Biochemist: The target is an orphan protein from Pseudoalteromonas, or possibly one domain of it, and the binder is a nanobody.

Target: MLSKYVSALAMCGLLVLSPFTYADLSSVPKPDNLDIRMQLDDEYPMILTGFVRLNAQQVLNFYFDKLGDPTNMVEEIGRQTLFFKQSNETIKISVYQQNDWTEISIMVTQ

Starting nanobody: QVQLQESGGGLVQAGGSLRLSCATSTHLSSLRRMAWFRQAPGKEREFVAVLLLKVGYTDYANSVKNRFTISRDNAKNTVYLQMNSLKPEDTAVYYCAALGRGPYRSPDQPGANWGQGTQVTVSS

Structure prediction before any mutation:
């Protein structure tokens, strides 16, 4: 009966030492040769936008490979938005293809 | 380890249709990606279709786009491949797979669970 209470004290000490949040947008994967046009990462929401010479399917596959399966996905005409959850952050990636270029917009919220 | 069983293969004339089934031993909600691959005699296994189960995203090999449809029935724990407008070059053993992480179009799928395959033969 007493062994159930001893384990709780050891767990509390270990949790204090383990930070699990992203520090900035630099840790979010980006395709090679992304032409970054705006990056605001001083505080949440952190935002990056840029353009790449990949089609939308190639960009989606890049993020599926790097981040795994999204927790939600919204599809509109010409625009696809992926949602990923990591730790206490939400990563929203919007993919919008225009001819030979694809716009990538990344937003990280807490 | 999930067990997969394909069914629904057979002989069909060109222009015809078949529906393949892949019964899974667990709820589809516990899986990430279900895919179909195929292997013709003397060829490497190739990607056919994928379904990302959580969000319903699908993708297809260019050779089957607009002719094949991947779908699911959660109540039956079954994934389907509807194959329309079949061609002789679609002749192959078709495998369903529960995929892990990584590029789903790759011929290599480390950590995947595979069914035993079902033969599809399309005659001219």
């Amino acid at each position: 009966m007493l062994s159930k209470y001893v384990s709780a004290l050891a767990m509390c000490g270990l949790l204090v030492l383990s930070p699990f949040t992203y520090a900035d947008l630099s840790s979010v994967p980006k395709p090679d040769n992304l032409d970054i046009r705006m990056q605001l990462d001083d505080e949440y929401p952190m935002i990056l936008t840029g353009f790449v010479r990949l089609n939308a399917q190639q960009v989606l596959n890049f993020y599926f490979d790097k981040l795994g399966d999204p927790t939600n996905m919204v599809e509109e005409i010409g625009r696809q938005t992926l949602f990923f959850k990591q730790s206490n952050e939400t990563i929203k990636i919007s993919v919008y293809q225009q001819n030979d270029w694809t716009e990538i917009s990344i937003m990280v919220t807490q | 380890q999930v067990q997969l069983q394909e069914s629904g293969g057979g002989l069909v004339q060109a222009g015809g249709s078949l529906r393949l089934s892949c019964a899974t031993s667990t709820h589809l909600s516990s899986l990430r990606r279900m895919a179909w691959f195929r292997q013709a005699p003397g060829k490497e296994r190739e990607f056919v279709a994928v379904l990302l189960l959580k969000v319903g995203y699908t993708d297809y090999a260019n050779s089957v786009k607009n002719r094949f449809t991947i779908s699911r029935d959660n109540a039956k724990n079954t994934v389907y491949l509807q194959m329309n407008s079949l061609k002789p070059e679609d002749t192959a053993v078709y495998y369903c797979a529960a995929l892990g992480r990584g590029p789903y179009r790759s011929p290599d799928q480390p950590g995947a669970n595979w069914g035993q395959g079902t033969q599809v033969t399309v005659s001219s």

Where is the site?

Structural biologist: It spans the target's helical residues Gln57, Leu60, Asn61, Phe64 and Asp65, a loop from Gly68 to Pro70, and a strand from Thr71 to Met73. Nanobody numbering is simply sequential. All structures and binding outcomes here are computed, not measured.

Biochemist: The first design puts threonine in place of the binder's Arg33, which salt-bridges to the target's Asp69 from CDR1, and lysine in place of Arg105 in CDR3, which grazes Asn61. How does the interaction change?

Structural biologist: It is predicted to weaken, so the starting nanobody remains the parent, our best design so far. No reliable pose emerges. Threonine cannot form that salt bridge, a plausible cost, though either mutation could be responsible.

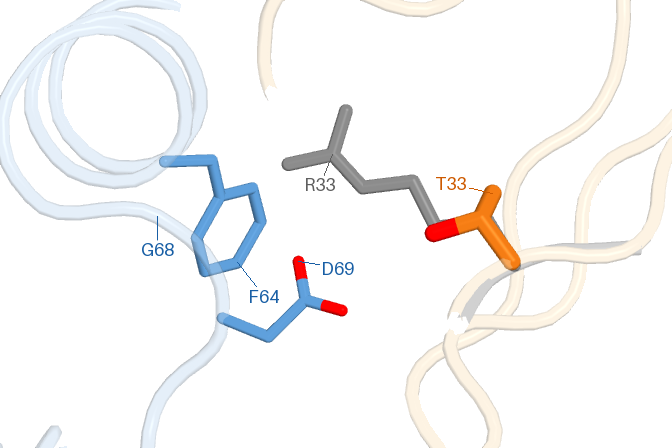
Threonine in place of Arg33, overlaid on the parent's pose near Phe64 and Asp69, with the old side chain gray, the new orange and target residues blue. These views use one predicted model apiece and draw its polar contacts as dashes; the text counts only contacts that most of the models share.

Biochemist: In CDR2, Tyr57 lies against the target's Leu60, Phe64 and Met73, and Asp59 hydrogen-bonds to its Gln57. With glutamate in place of both, and isoleucine in place of Gly102, which brushes Asp65, is binding tighter or looser?

Structural biologist: Looser, the prediction suggests, and the pose is uncertain. A charge probably suits that hydrophobic patch poorly compared with an aromatic ring.

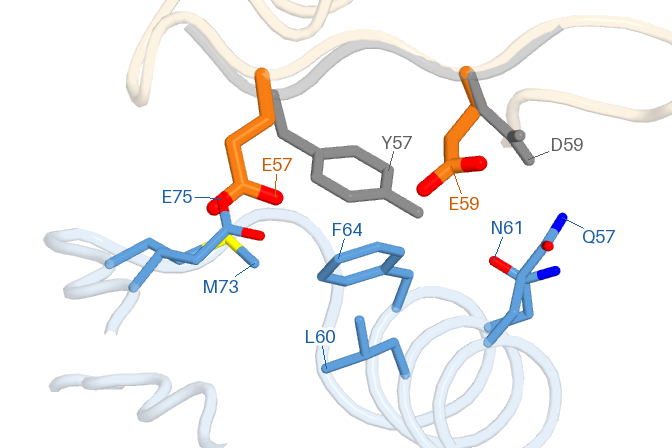
Glutamates in place of Tyr57 and Asp59, overlaid on the parent's pose beside the target's Gln57, Phe64 and Met73.

Biochemist: Leu52 in CDR2 touches the target's Phe64 and Asp69. True or false: phenylalanine in its place, with lysine in place of Asp59 and leucine in place of Gly102, weakens binding.

Structural biologist: True, as modelled. Without a dependable pose, I cannot separate added bulk from charge reversal.

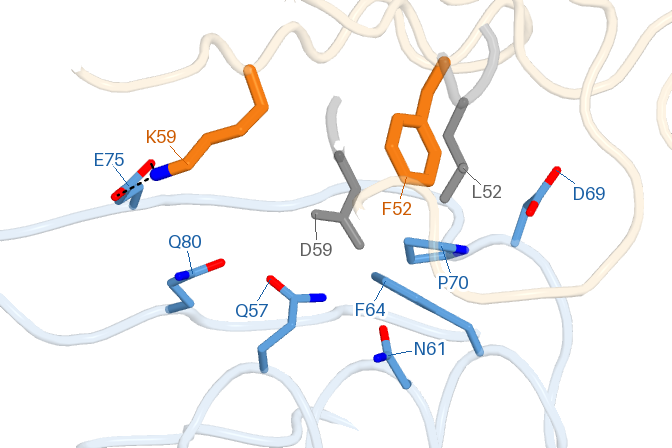
Phenylalanine and lysine in place of Leu52 and Asp59, near the target's Gln57, Phe64 and Asp69.

Biochemist: Tyr104 in CDR3 hydrogen-bonds to the target's Asn61. Does leucine in its place leave affinity intact?

Structural biologist: No, predicted affinity rises greatly, and this becomes the parent. Leu104 nestles against Phe64 and makes a backbone hydrogen bond with Asp65, while the binder's Tyr57 and Asp59 now hydrogen-bond to Asn61. Leu52 loses touch with Asp69, and Pro103 eases away from Asp65. Leucine seems to add hydrophobic packing while freeing Asn61 for other partners.

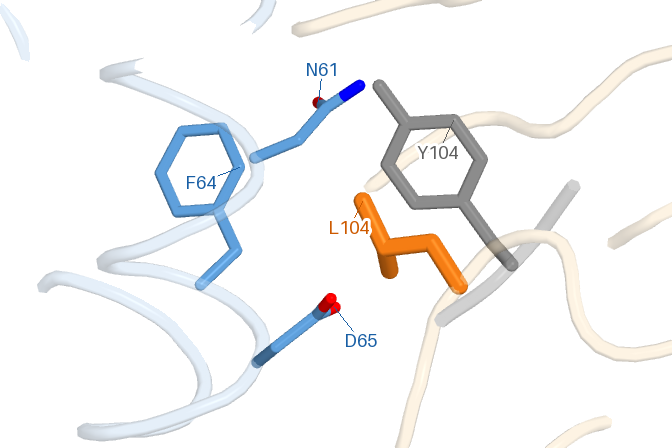
Leucine in place of Tyr104, beside the target's Asn61, Phe64 and Asp65.

Biochemist: Val55 in CDR2 rests on the target's Pro70, Asn72 and Met73. What does asparagine in its place do to the interaction?

Structural biologist: The computed interaction is greatly diminished, with no convincing pose, so we keep the parent. This lone mutation suggests that proline and methionine favor a nonpolar neighbor over an amide, which is costly to strip of water.

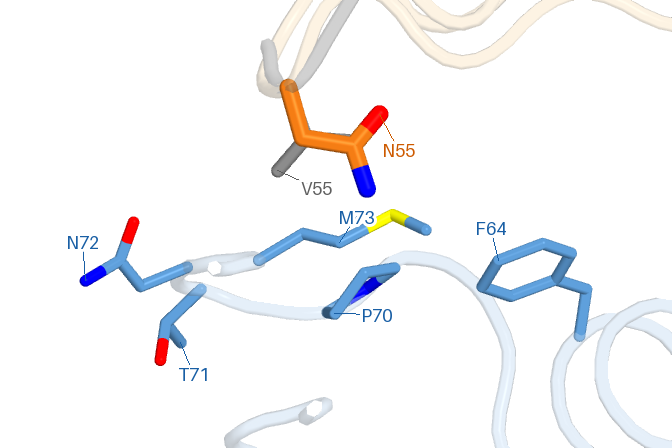
Asparagine in place of Val55, overlaid on the parent's pose by the target's Pro70, Asn72 and Met73.

Biochemist: Take tyrosine in place of Asp59, now bonded to the target's Gln57 and Asn61, and glutamate in place of Leu104, on Phe64. Tighter or looser?

Structural biologist: Much looser, by the prediction. Tyr59 contacts both residues without hydrogen bonds, and Glu104 sits near the like-charged Asp65. The binder's Arg105 gains a salt bridge to Asp65, but Tyr57 loses its bond to Asn61 and Lys54 leaves Thr71. Repulsion and lost packing on Phe64 are likely costs.

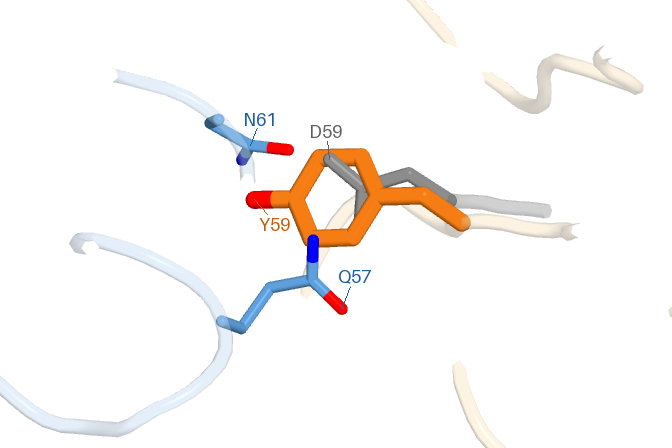
Tyrosine in place of Asp59, beside the target's Gln57 and Asn61.

Biochemist: Now isoleucine in place of Leu52, on the target's Phe64, asparagine in place of Asp59, and tyrosine in place of Arg105, at the edge of Asn61. True or false: binding weakens.

Structural biologist: True, it is predicted to be far weaker. Ile52 adds contact with Asp69 and Tyr105 with Asn61, but the hydrogen bonds from binder positions 57 and 59 disappear, and Leu104's backbone bond moves from Asp65 to Asn61. The extra packing apparently cannot repay that disruption.

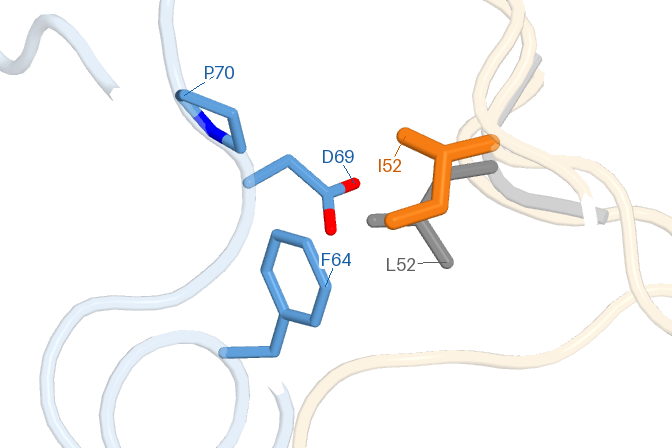
Isoleucine in place of Leu52, near the target's Phe64, Asp69 and Pro70.

Biochemist: Does affinity survive methionine in place of Leu52, aspartate in place of Pro103, which skims the target's Asp65, and tryptophan in place of Tyr57, which touches Phe64 and Met73 and bonds to Asn61?

Structural biologist: No, modelled affinity drops sharply. Met52 reaches Asp69 and Trp57 spreads onto the target's Gln57 and Leu60, but the bond to Asn61 goes. That loss may matter, as may bringing an acid near Asp65.

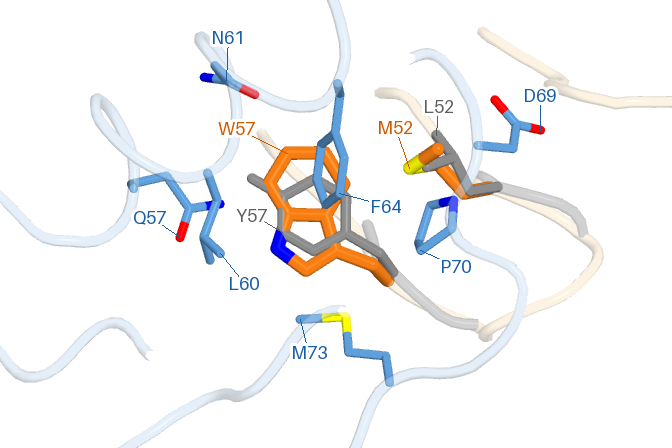
Tryptophan and methionine in place of Tyr57 and Leu52, around the target's Leu60, Phe64 and Met73.

Biochemist: In the parent, Arg32 and Arg33 both salt-bridge to the target's Asp69, and Arg33 also bonds to Phe64's backbone. What follows from serine and histidine in their respective places, plus phenylalanine in place of Tyr57?

Structural biologist: A greatly diminished interaction is predicted, with no settled pose. Both arginines and the tyrosine hydroxyl go together, so their contributions cannot be separated.

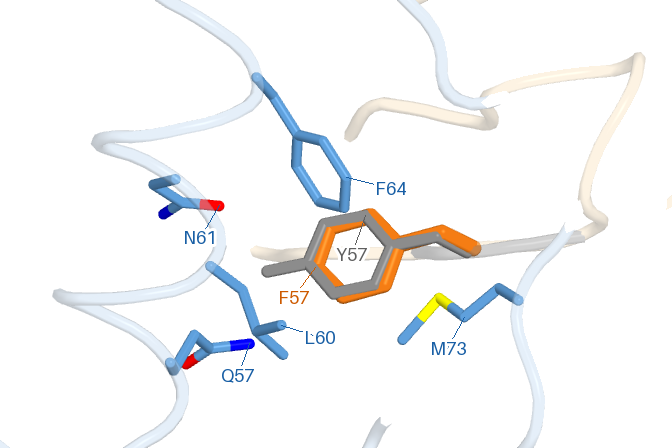
Phenylalanine in place of Tyr57, overlaid on the parent's pose near the target's Asn61, Phe64 and Met73.

Biochemist: With tryptophan in place of both Arg32 and Arg101, a CDR3 residue skirting the target's Lys66, Leu67 and Gly68, does binding tighten or loosen?

Structural biologist: It loosens in the model. Both rings lean on Asp69, as does Leu52, and Trp101 also meets Gly68, while Lys54 leaves Thr71. The bulky rings may compensate poorly for the lost salt bridge.

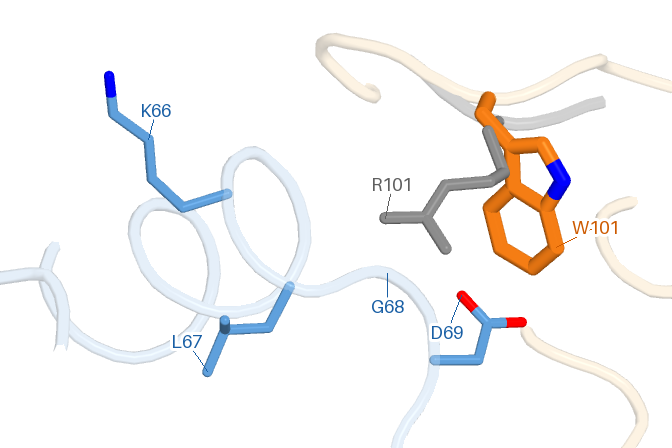
Tryptophan in place of Arg101, beside the target's Gly68 and Asp69.

Biochemist: Consider asparagine in place of Arg33, tryptophan in place of Tyr57, and leucine in place of Thr58, which hardly reaches the target's Gln57. True or false: this is a weaker binder.

Structural biologist: True, far weaker by prediction, and it cannot be placed reliably. I suspect the loss of Arg33's and Tyr57's polar contacts.

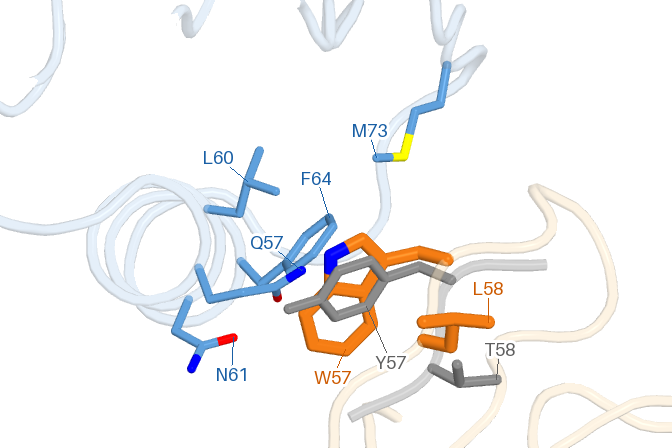
Tryptophan and leucine in place of Tyr57 and Thr58, near the target's Gln57, Asn61 and Phe64.

Biochemist: Is affinity preserved with arginine in place of Tyr57, on the target's Phe64 and Met73, and phenylalanine in place of the peripheral Pro103?

Structural biologist: No, computed affinity falls steeply and the pose is doubtful. A positive charge may suit that patch no better than a negative one, though Phe103 could contribute.

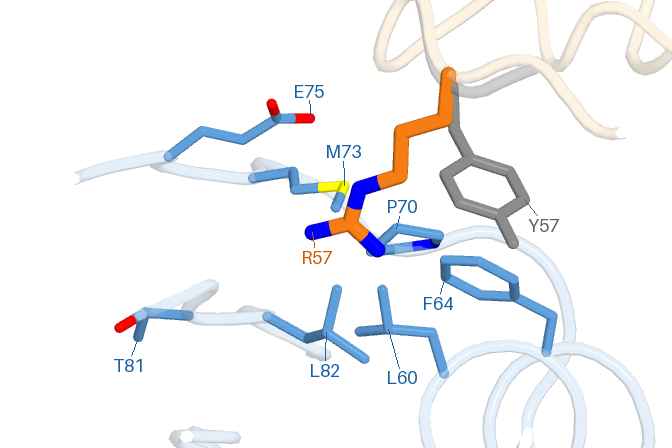
Arginine in place of Tyr57, overlaid on the parent's pose among the target's Leu60, Phe64 and Met73.

Biochemist: Tyr57 and Leu104 both touch the target's Phe64. How do threonine in place of the first and phenylalanine in place of the second alter the interaction?

Structural biologist: It is expected to weaken greatly, and no trustworthy pose appears. Threonine is probably too short to cover the patch and reach Asn61; the phenylalanine's own effect is unresolved.

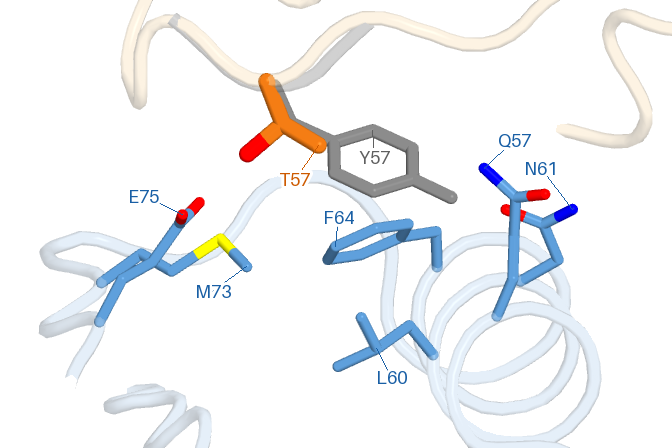
Threonine in place of Tyr57, overlaid on the parent's pose near the target's Asn61, Phe64 and Met73.

Biochemist: Next come aspartate in place of Leu52, on the target's Phe64, threonine in place of Val55, by Pro70 and Met73, and valine in place of Arg105. Tighter or looser?

Structural biologist: Far looser, it appears from the prediction, with no clear pose. Two nonpolar contacts turn polar, and Asp52 might also repel the target's Asp69.

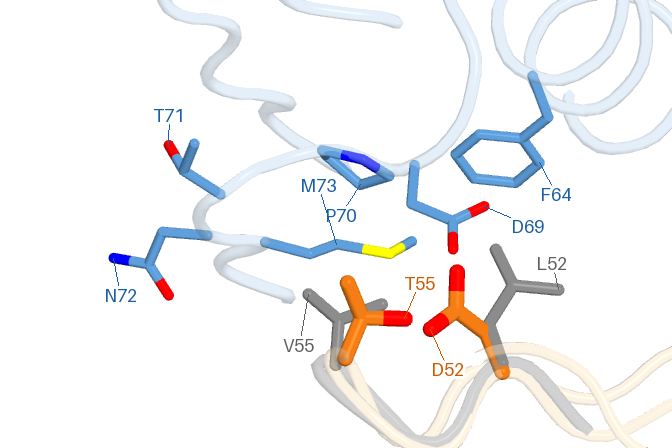
Threonine and aspartate in place of Val55 and Leu52, overlaid on the parent's pose by the target's Phe64, Asp69 and Pro70.

Biochemist: True or false: tryptophan alone in place of Leu104, which contacts the target's Phe64 and Asp65, weakens binding.

Structural biologist: True, the predicted loss is large. Trp104 lies against Asn61 and Phe64, and Leu52 regains Asp69, but the backbone bond to Asp65 goes. The indole may be too bulky, although the contacts don't establish that.

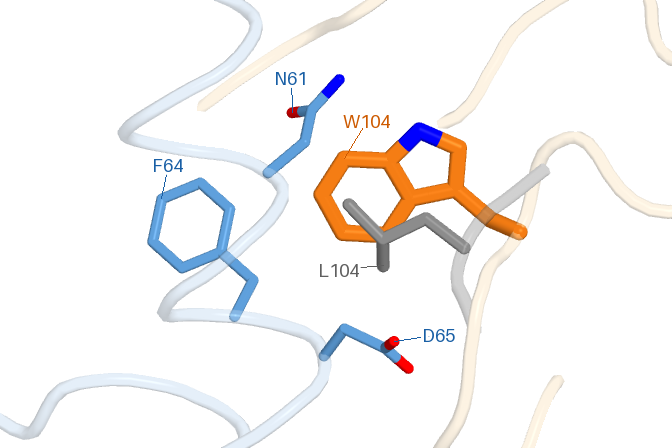
Tryptophan in place of Leu104, beside the target's Asn61, Phe64 and Asp65.

Biochemist: Does affinity hold with tyrosine in place of Asp59, bonded to the target's Gln57 and Asn61, asparagine in place of Pro103, near Asp65, and phenylalanine in place of Leu104, on Phe64?

Structural biologist: Predicted affinity actually increases, giving a new parent. Tyr59 rests on Gln57, Asn103 only brushes Asp65, Phe104 covers Asn61 and Phe64, and Arg105 salt-bridges to Asp65. Phe104 gives up the backbone bond just as tryptophan does, so ring size may matter more. Still, Tyr59 and Phe104 each also appear in poorer designs, so the credit goes to the combination.

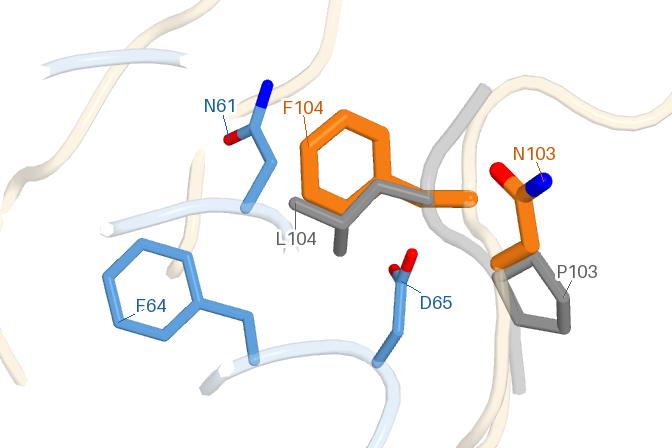
Phenylalanine and asparagine in place of Leu104 and Pro103, beside the target's Asn61, Phe64 and Asp65.

Biochemist: What happens to the interaction with histidine in place of Arg33, still paired with the target's Asp69, tryptophan in place of Tyr57, still bonded to Asn61, and serine in place of Tyr59, on Gln57?

Structural biologist: It is greatly diminished in the model, without a credible pose. Histidine, shorter and mostly neutral, probably cannot stand in for arginine, but the other mutations may share the blame.

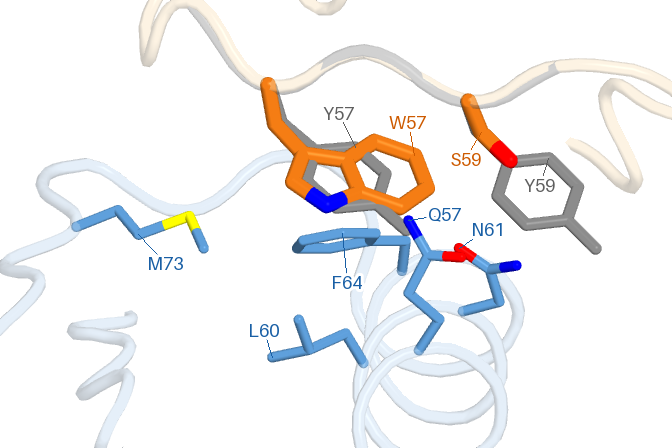
Tryptophan and serine in place of Tyr57 and Tyr59, overlaid on the parent's pose near the target's Gln57, Asn61 and Phe64.

Biochemist: In this parent, Arg32 only grazes the target's Asp69, and Arg101 skirts Lys66 through Gly68. With tyrosine in place of Arg32 and asparagine in place of Arg101, is binding tighter or looser?

Structural biologist: Tighter, by the prediction, and both mutations are kept. Tyr32 lies against Asp69 and hydrogen-bonds to its backbone, while Asn101 stays marginal, near Gly68 and Asp69. The tyrosine's contacts are a plausible explanation, though neither mutation is assessed alone.

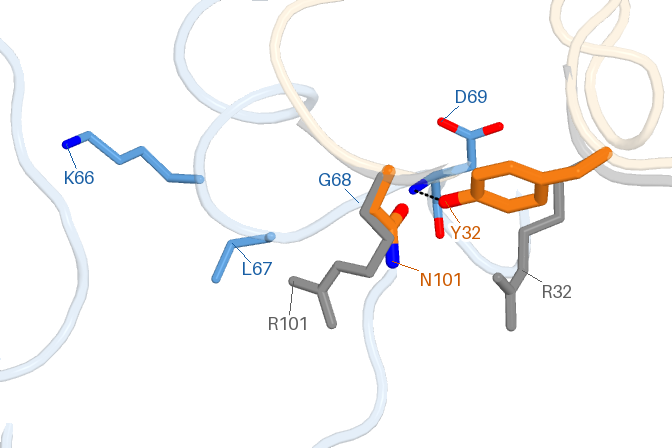
Tyrosine and asparagine in place of Arg32 and Arg101, beside the target's Gly68 and Asp69.

Biochemist: Which design is best overall?

Structural biologist: That last one, carrying Tyr32, Tyr59, Asn101, Asn103 and Phe104. It is predicted to bind far better than the start, and its interface is modelled with confidence.

Final nanobody: QVQLQESGGGLVQAGGSLRLSCATSTHLSSLYRMAWFRQAPGKEREFVAVLLLKVGYTYYANSVKNRFTISRDNAKNTVYLQMNSLKPEDTAVYYCAALGNGNFRSPDQPGANWGQGTQVTVSS

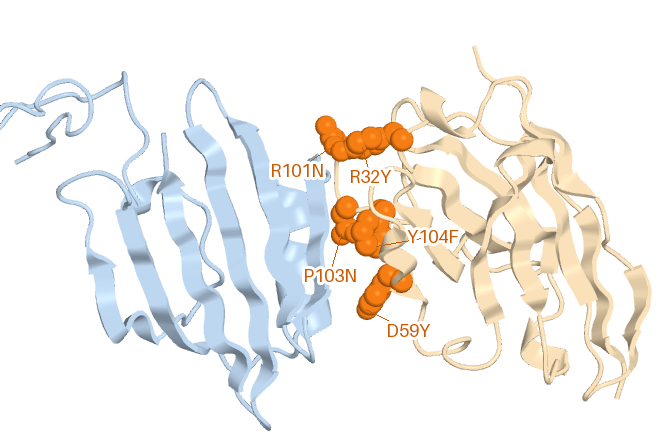
The final complex, with the target pale blue, the binder pale orange and side chains that differ from the start as orange spheres.

Biochemist: So what does this target want from a binder?

Structural biologist: The predictions favor nonpolar cover for the target's Phe64, Pro70 and Met73, supplied by the binder's Leu52, Val55, Tyr57 and leucine or phenylalanine at 104. Around that, they favor Arg33 paired with Asp69, Arg105 with Asp65, and hydrogen bonds from Tyr57 to Asn61 and Tyr32 to Asp69's backbone. At the edges, Tyr59 meets the target's Gln57 and Asn61, and Lys54 meets Thr71.

They disfavor asparagine at binder position 55, tryptophan at 104 and, less certainly, acids near the target's aspartates. Every design replacing Leu52, Arg33 or Tyr57 also fares worse, though always alongside other mutations. Added bulk often brings more contact without better predicted binding.